The target is a hemerythrin-like domain-containing protein from Pseudomonadota.

Target sequence: MLRALEDRINRIEAAISAGEALINGPLPTGAELAKRALEAGLMVGAYQLHVQREFFDRYATHPDPEVRDTAEALRRECSALRGQLHGSVRKTAAEAPDPNHFARTARLYNAAFRSHFGKVRALVARVEGQPG

Starting minibinder sequence: SNSEILRVFLAFFIAYLESIGADTDDEELKKLIEELIEKVKEMLRKIKEGNPDDEDLREFLKVLRELKKKVDELSPELSFVIEELIDVIELELA

Structure prediction before any mutation:
């Protein structure tokens, strides 16, 4: 369970970092950019379903109110970030994006998701990694 | 809700399939993609009309696994993405 969460987070971070790094290498075609964006969106969507079912649903009834409140805040943050990403991805898939704009957008999402994932990891480690 | 999140995921999955279907020259793969789109749309419709029961989800998984086997030989990339969808539906059954 915790390993699966880390694996999903690591795959998303790697995909976003690869998008950010595009300005350092050969520029991909618009079709390749669209494909990468759609794959990242699917990874984040799958992550949201798993983290909600496996952690946040359980944490919603945790006896510690700080755990309940933090989980709810992170649930809302996840939904907002996923919605923003999916909107950006749909635009990338519909248009022929400038690779430099794509990389700048990826940098912004990389920062936002890394901040979010740090908070998710901290909450999960607090609840699952501290017996009794 | 998890139902809303799943609906959003499936709608996005259809957009993905439409994108790669338009991009490929492989006619056999195109037909498999079209079949997959049809099946995902059927599941999405069932979710919109009311929660699908476990039998609906298991039938969907059976179709996904059969389609994945055919896709395995044609497109390892799409096969991997179908596995993500399978994992999501298995989560719903759990």
């Amino acid at each position: 369970m915790l390993r699966a969460l880390e694996d999903r987070i690591n795959r998303i971070e790697a995909a976003i970092s690869a998008g950010e790094a595009l300005i350092n290498g050969p520029l991909p075609t618009g079709a390749e950019l669209a494909k990468r964006a759609l794959e990242a969106g699917l990874m984040v969507g799958a992550y949201q379903l798993h983290v909600q079912r496996e952690f946040f649903d359980r944490y919603a009834t945790h006896p510690d109110p700080e755990v309940r409140d933090t989980a709810e805040a992170l649930r809302r943050e996840c939904s907002a970030l996923r919605g923003q990403l999916h909107g950006s991805v749909r635009k990338t898939a519909a248009e022929a994006p400038d690779p430099n704009h794509f990389a700048r957008t990826a940098r912004l999402y990389n920062a936002a998701f890394r901040s979010h994932f740090g908070k998710v990891r901290a909450l999960v480690a607090r609840v699952e990694g501290q017996p009794g | 809700s998890n139902s809303e999140i799943l609906r959003v995921f499936l709608a996005f999955f259809i957009a993905y399939l439409e994108s790669i279907g338009a991009d490929t020259d492989d006619e056999e793969l195109k037909k498999l993609i079209e079949e997959l789109i049809e099946k995902v749309k059927e599941m999405l419709r069932k979710i919109k009309e009311g929660n699908p029961d476990d039998e609906d989800l298991r039938e969907f998984l059976k179709v996904l696994r059969e389609l994945k086997k055919k896709v395995d030989e044609l497109s390892p990339e799409l096969s991997f993405v179908i596995e993500e969808l399978i994992d999501v539906i298995e989560l719903e059954l759990a």

All structures, and all judgments of whether a change helps, harms or preserves binding, are computed rather than measured.

Trial 1 is L91H, and the mutant should bind the target less avidly than the starting design. In the binder's fourth helix, L91 lies against target L49, H50 and R53. Histidine keeps the backbone hydrogen bond to R53 and adds a hydrogen bond to target E54, but lets go of L49. The polar gain apparently does not repay the lost hydrophobic contact, so leucine stays.

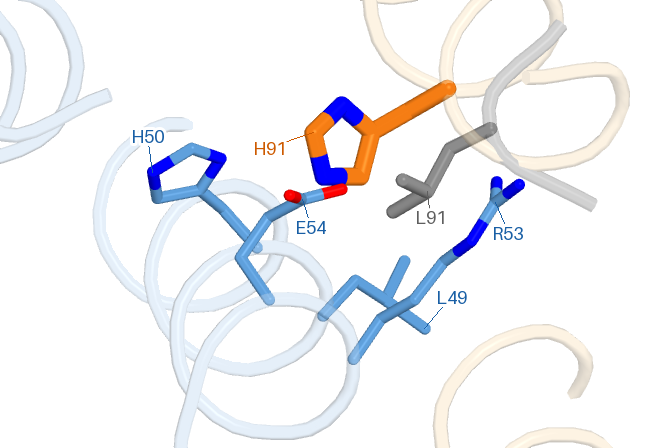
L91H beside target L49, H50, R53 and E54, with the old side chain gray, the new one orange and target residues blue. Each close-up shows one of several predicted models, with close polar atoms joined by dashes; some don't hold up in repeat predictions, and the text doesn't count them.

In trial 2, F12D is likely beneficial for binding. The phenylalanine, on the binder's first helix, covers target L38, G41, L42, H86, V89 and R90. Aspartate trades that broad contact for salt bridges to target R82 and R90 and a hydrogen bond to H86, while binder Y16 gains a hydrogen bond to target E39. This basic patch seems to suit a carboxylate better than an aromatic ring. The mutant becomes the running best.

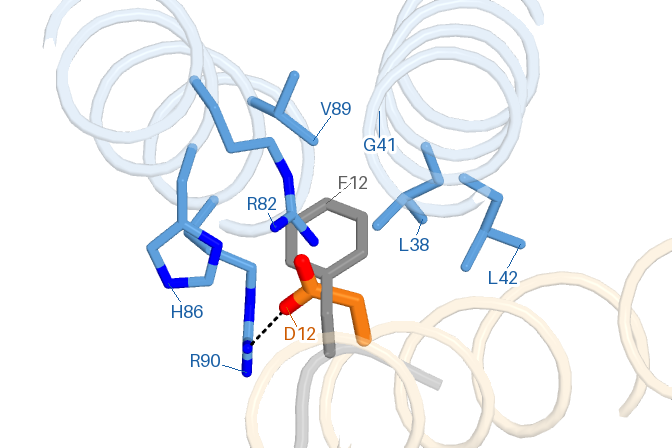
F12D among target L38, L42, R82, H86 and R90.

Trial 3 makes V88A, with the predicted consequence of greatly weakened binding. V88, on the fourth helix, rests on target A46 and L49. Alanine touches L49 and H50 and forms a backbone hydrogen bond to H50, but it loses A46, and binder L91 slips off L49. Valine's branches probably fill a space that a lone methyl cannot, and it is retained.

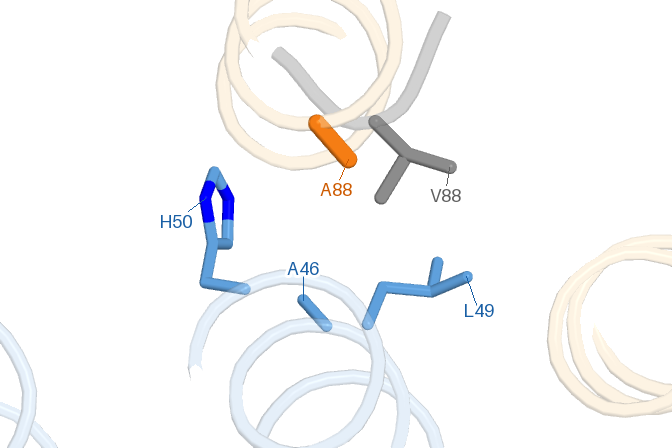
V88A with target A46, L49 and H50.

With L6F+F9L+E84F, trial 4 is expected to bind much more loosely, and the set is dropped. Binder position 6 loses target L49, and position 9 keeps L42 and G45 but gives up A46 and L49. F84 exchanges salt bridges to target R8 and R11 for contact with R11, E39, L42 and M43. The pose also shifts, and the blame cannot be placed on any one mutation.

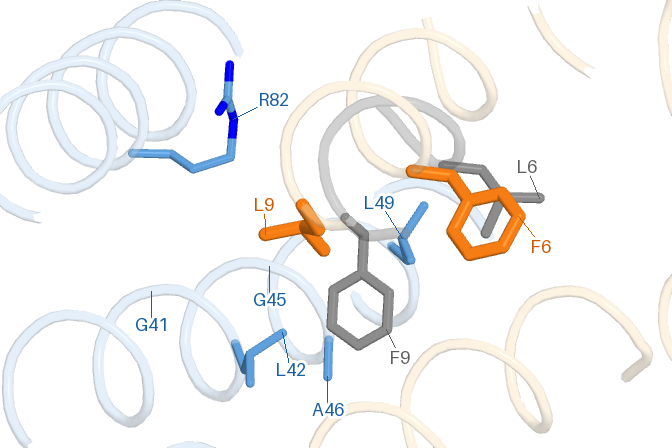
F9L and L6F near target L42, G45, A46 and L49.

In trial 5, V81I+E84W+L91Y is predicted to make a far poorer binder and is set aside. All three mutations enlarge side chains on the fourth helix, and E84W removes the charge that pairs with target R8 and R11. Crowding or lost charge pairing could be responsible, but the variant has no reliable docked position from which to read new contacts.

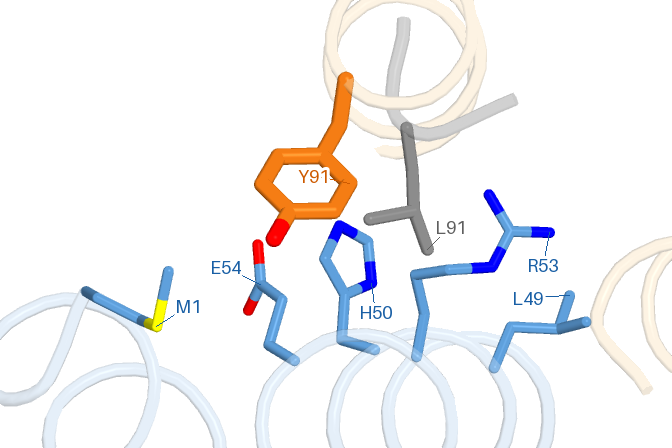
L91Y, laid onto the earlier design's pose, near target L49, H50, R53 and E54.

The A11D mutant of trial 6 should bind about as well as the running best. Alanine and aspartate alike only graze target R90 from the first helix. An acid near an arginine seems to earn little unless it is placed to pair with it, and A11 stays.

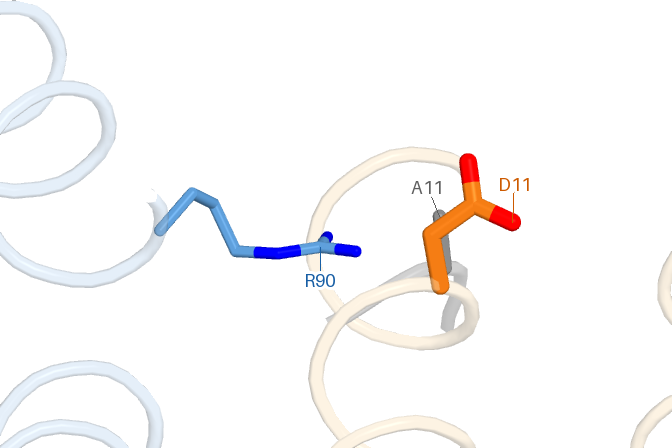
A11D near target R90.

In trial 7, V8D+S19N is likely beneficial relative to the running best. Binder D8 keeps valine's contact with target H86 and adds a salt bridge to R82, putting another acid against the basic patch. Farther along the first helix, S19 brushes target L38, whereas N19 brushes A31, A34 and K35. The salt bridge is the more plausible source of the gain, though this trial does not separate the mutations. Both are carried forward.

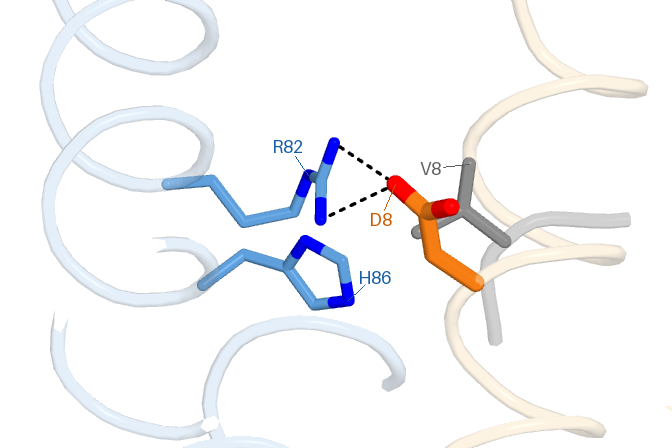
V8D with target R82 and H86.

Trial 8 tests E84F alone, and the computed consequence is sharply weakened binding. The binder gives up its salt bridge to target R8 for a ring against M43, and binder N2 loses target L49. Hydrophobic contact appears to be a poor substitute for charge pairing here. This mutation could by itself account for much of trial 4's loss, and E84 is kept.

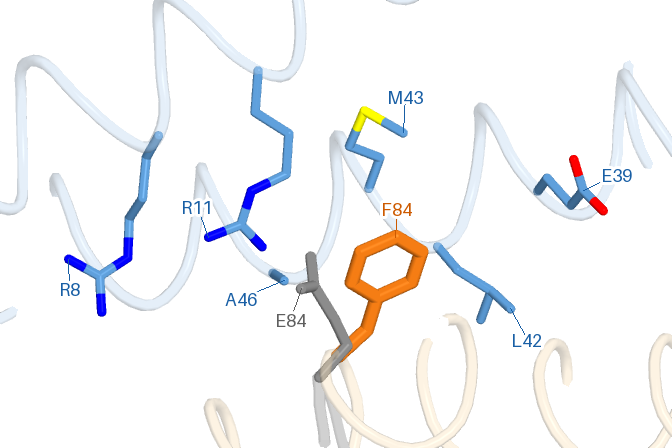
E84F near target R8, R11, L42 and M43.

Trial 9, E92L+A94D at the binder's C-terminal end, is modelled to bind more loosely. E92 only skims target R53, and its replacement reaches L49. However, D94 lacks the backbone hydrogen bond that A94 makes to R53, and binder L91 no longer rests against that arginine. The looser hold on R53 may outweigh the new contact. Neither mutation is kept.

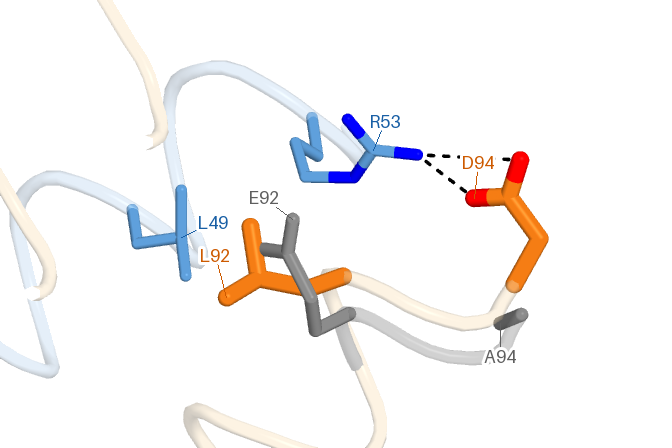
A94D and E92L with target L49 and R53.

In trial 10, R45K is predicted to leave binding essentially unchanged. This position on the binder's second helix makes no lasting contact with the target as either residue, and the swap conserves its charge. The running best stands.

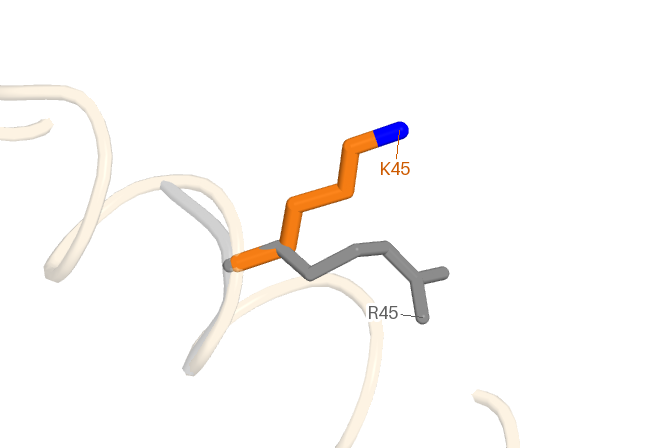
R45K, with no target residue close enough to be drawn.

The S3R+I5V+N19F mutant of trial 11 should bind less avidly than the running best. Binder position 3 stays clear of the target, V5 keeps isoleucine's contacts with target Q48 and L49, and F19 settles against A31, A34, K35 and L38, where asparagine has little purchase. These contacts do not explain the decline, and the set is discarded.

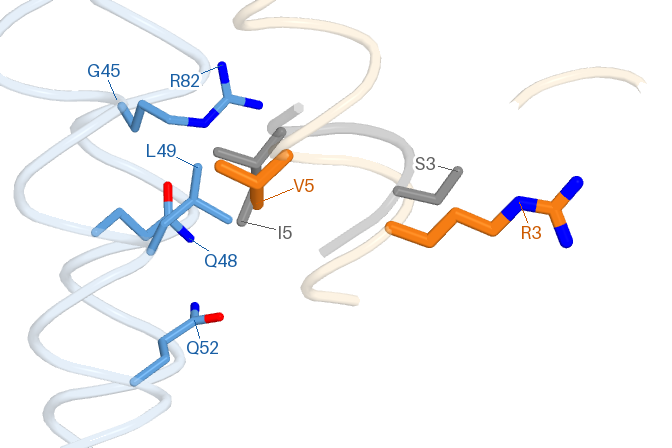
I5V and S3R near target G45, Q48, L49 and Q52.

In trial 12, E84I+D87Y is likely very detrimental and is not adopted. Both of these fourth-helix acids form salt bridges with target R8. I84 makes only glancing contact with target L42, M43 and A46, while Y87 lies against R8 and hydrogen-bonds to H50. Binder Y16 and A94 also lose their hydrogen bonds to the target. As with E84F, the result suggests that R8 needs its acidic partners.

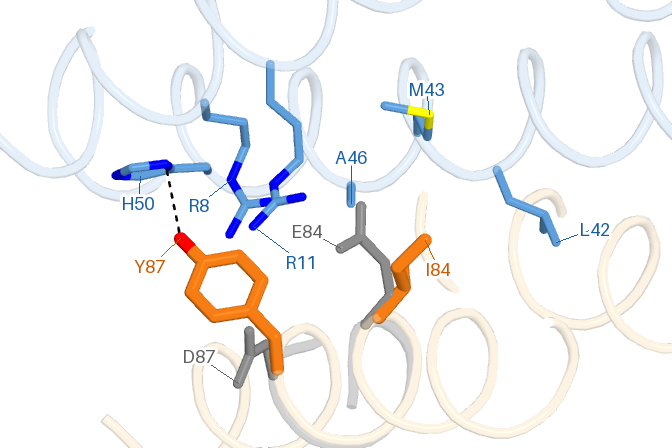
E84I and D87Y near target R8, M43, A46 and H50.

Trial 13 combines D8E+F9L, and the expected consequence is much weaker binding. Binder E8 preserves the salt bridge to target R82 and the contact with H86. L9, however, holds only L42, where phenylalanine also covers G45 and A46, and the binder loses contacts with target K35 and E39. The missing ring is the likelier cause, consistent with trial 4, although F9L is never tested alone. D8 and F9 remain.

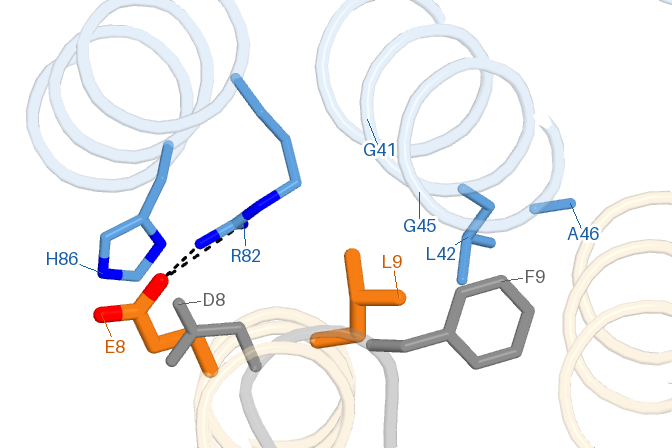
F9L and D8E near target L42, G45, A46, R82 and H86.

With I5V+A15I+L17M, trial 14 is predicted to bind more tightly and becomes the running best. On the first helix, V5 touches target G45, L49 and R82 in place of Q48 and L49. I15 keeps alanine's contact with target L38 and extends to R90, while position 17 has no stable target contact either way. Since I5V also appears in the losing set of trial 11, the added bulk at position 15 is an attractive explanation, but it is not isolated.

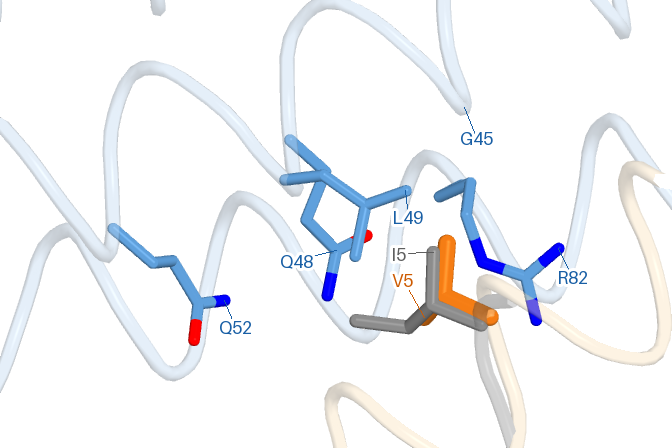
I5V with target G45, Q48, L49 and R82.

In trial 15, D12E+F80K is predicted to leave a poorer binder. The longer E12 touches more of the target and keeps the hydrogen bond to H86, but loses the salt bridge to R90. On the fourth helix, K80 abandons phenylalanine's contacts with target E39 and M43, and binder D87 loses its salt bridge to target R8. Either mutation could be costly, and both are dropped.

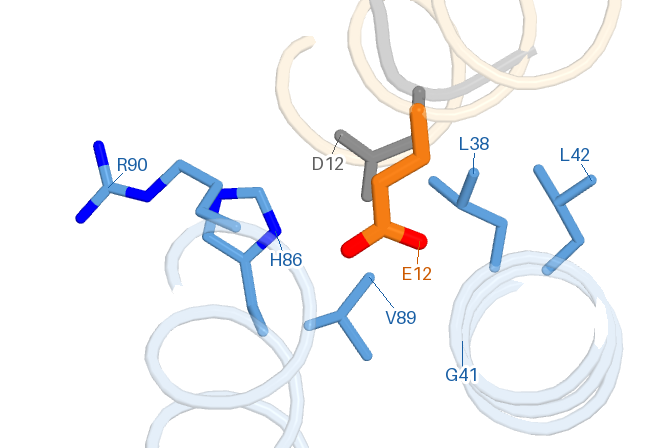
D12E among target L38, L42, H86, V89 and R90.

The L6H mutant of trial 16 should bind much as the running best does. Histidine sits more fully against target L49 than leucine, while binder Y16 loses target L42. This first-helix position seems tolerant of the swap, but with no clear gain L6 stays.

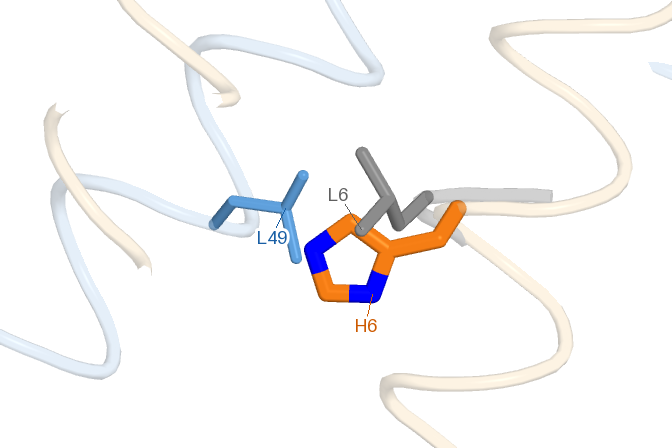
L6H beside target L49.

In trial 17, N2D+F13L+E92K is likely detrimental and is not kept. Binder position 2 still touches target L49, L13 meets L42 more closely, and position 92 still only grazes R53. Binder F80 loses target E39, and binder E77 regains a salt bridge to target K35 while approaching the like-charged E39. A lysine near R53 may also be unfavorable, but the contacts give no clear cause.

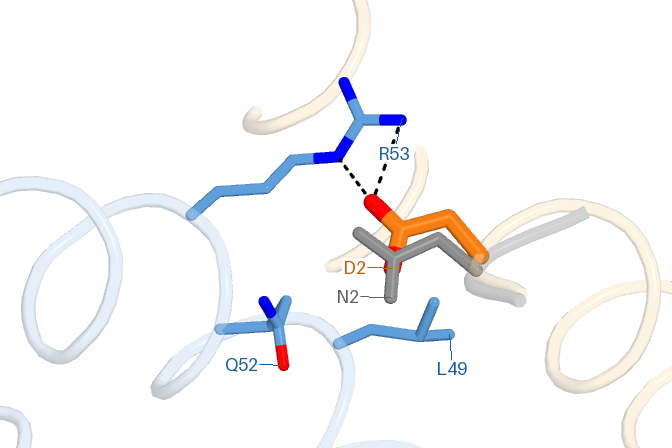
N2D near target L49, Q52 and R53.

Trial 18 makes D8N, with the predicted consequence of weakened binding. Asparagine is nearly the same shape as aspartate and still touches target H86, but the salt bridge to R82 is gone. This is good evidence that the charge at binder position 8 matters, and it supports that reading of trial 7. D8 is retained.

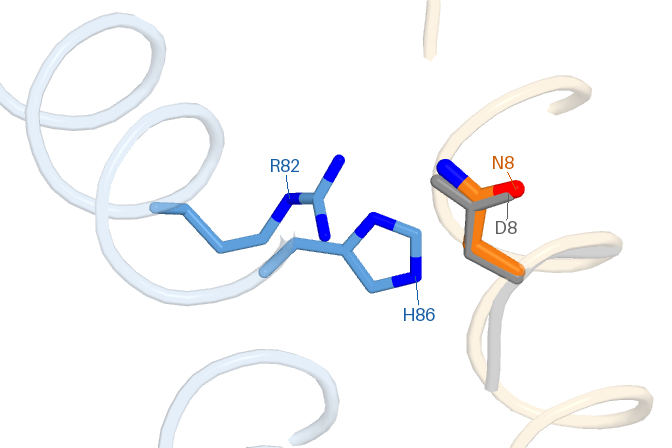
D8N with target R82 and H86.

Trial 19, F80W+V81N+V88S on the fourth helix, is expected to bind far more loosely and is discarded. W80 leaves target E39 and M43 and hardly reaches R11, while position 81 remains marginal. S88 only skims target A46, L49 and H50, where valine sits firmly on A46 and L49. This echoes V88A, although the other mutations may share the cost.

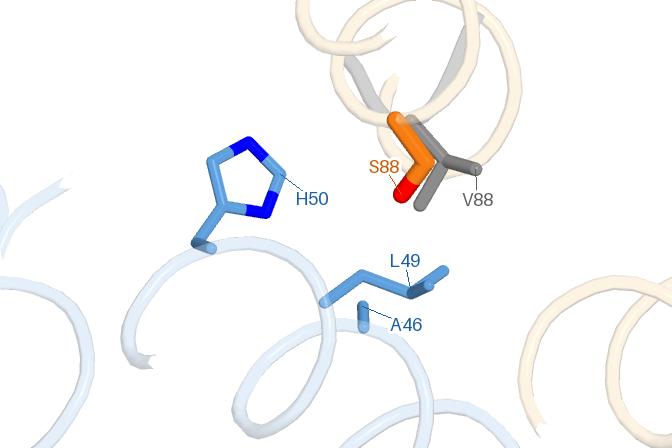
V88S near target A46, L49 and H50.

The best design overall is that of trial 14, carrying I5V+V8D+F12D+A15I+L17M+S19N. It is predicted to bind far better than the starting design, with a confidently modelled interface.

Final sequence: SNSEVLRDFLADFIIYMENIGADTDDEELKKLIEELIEKVKEMLRKIKEGNPDDEDLREFLKVLRELKKKVDELSPELSFVIEELIDVIELELA

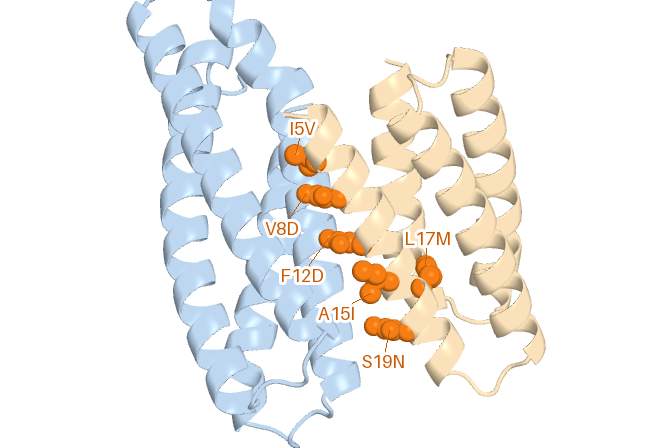
The final complex, with the target pale blue, the binder pale orange and side chains that differ from the start as orange spheres.

Against this target, the predictions favor a hydrophobic center flanked by well-placed acids. In the center, binder F9 covers target L42 and A46, V88 fills the space at A46 and L49, and L91 lies along L49, H50 and R53. On one flank, aspartates at binder positions 8 and 12 engage target R82, H86 and R90. On the other, binder E84 and D87 pair with target R8. Support comes from binder V5 at target L49, I15 at L38 and R90, Y16 and F80 around E39, and the backbones of L91 and A94 at R53.

The predictions argue against shrinking binder position 88, putting histidine at 91, neutralizing position 8 or making position 84 hydrophobic. Less certainly, because the mutations come in combinations, they disfavor replacing F9, F80 or D87 and lengthening D12. The swaps tried singly at binder positions 6, 11 and 45 make little computed difference. Extra contact alone is a poor guide, especially when it costs a salt bridge to one of the target's arginines.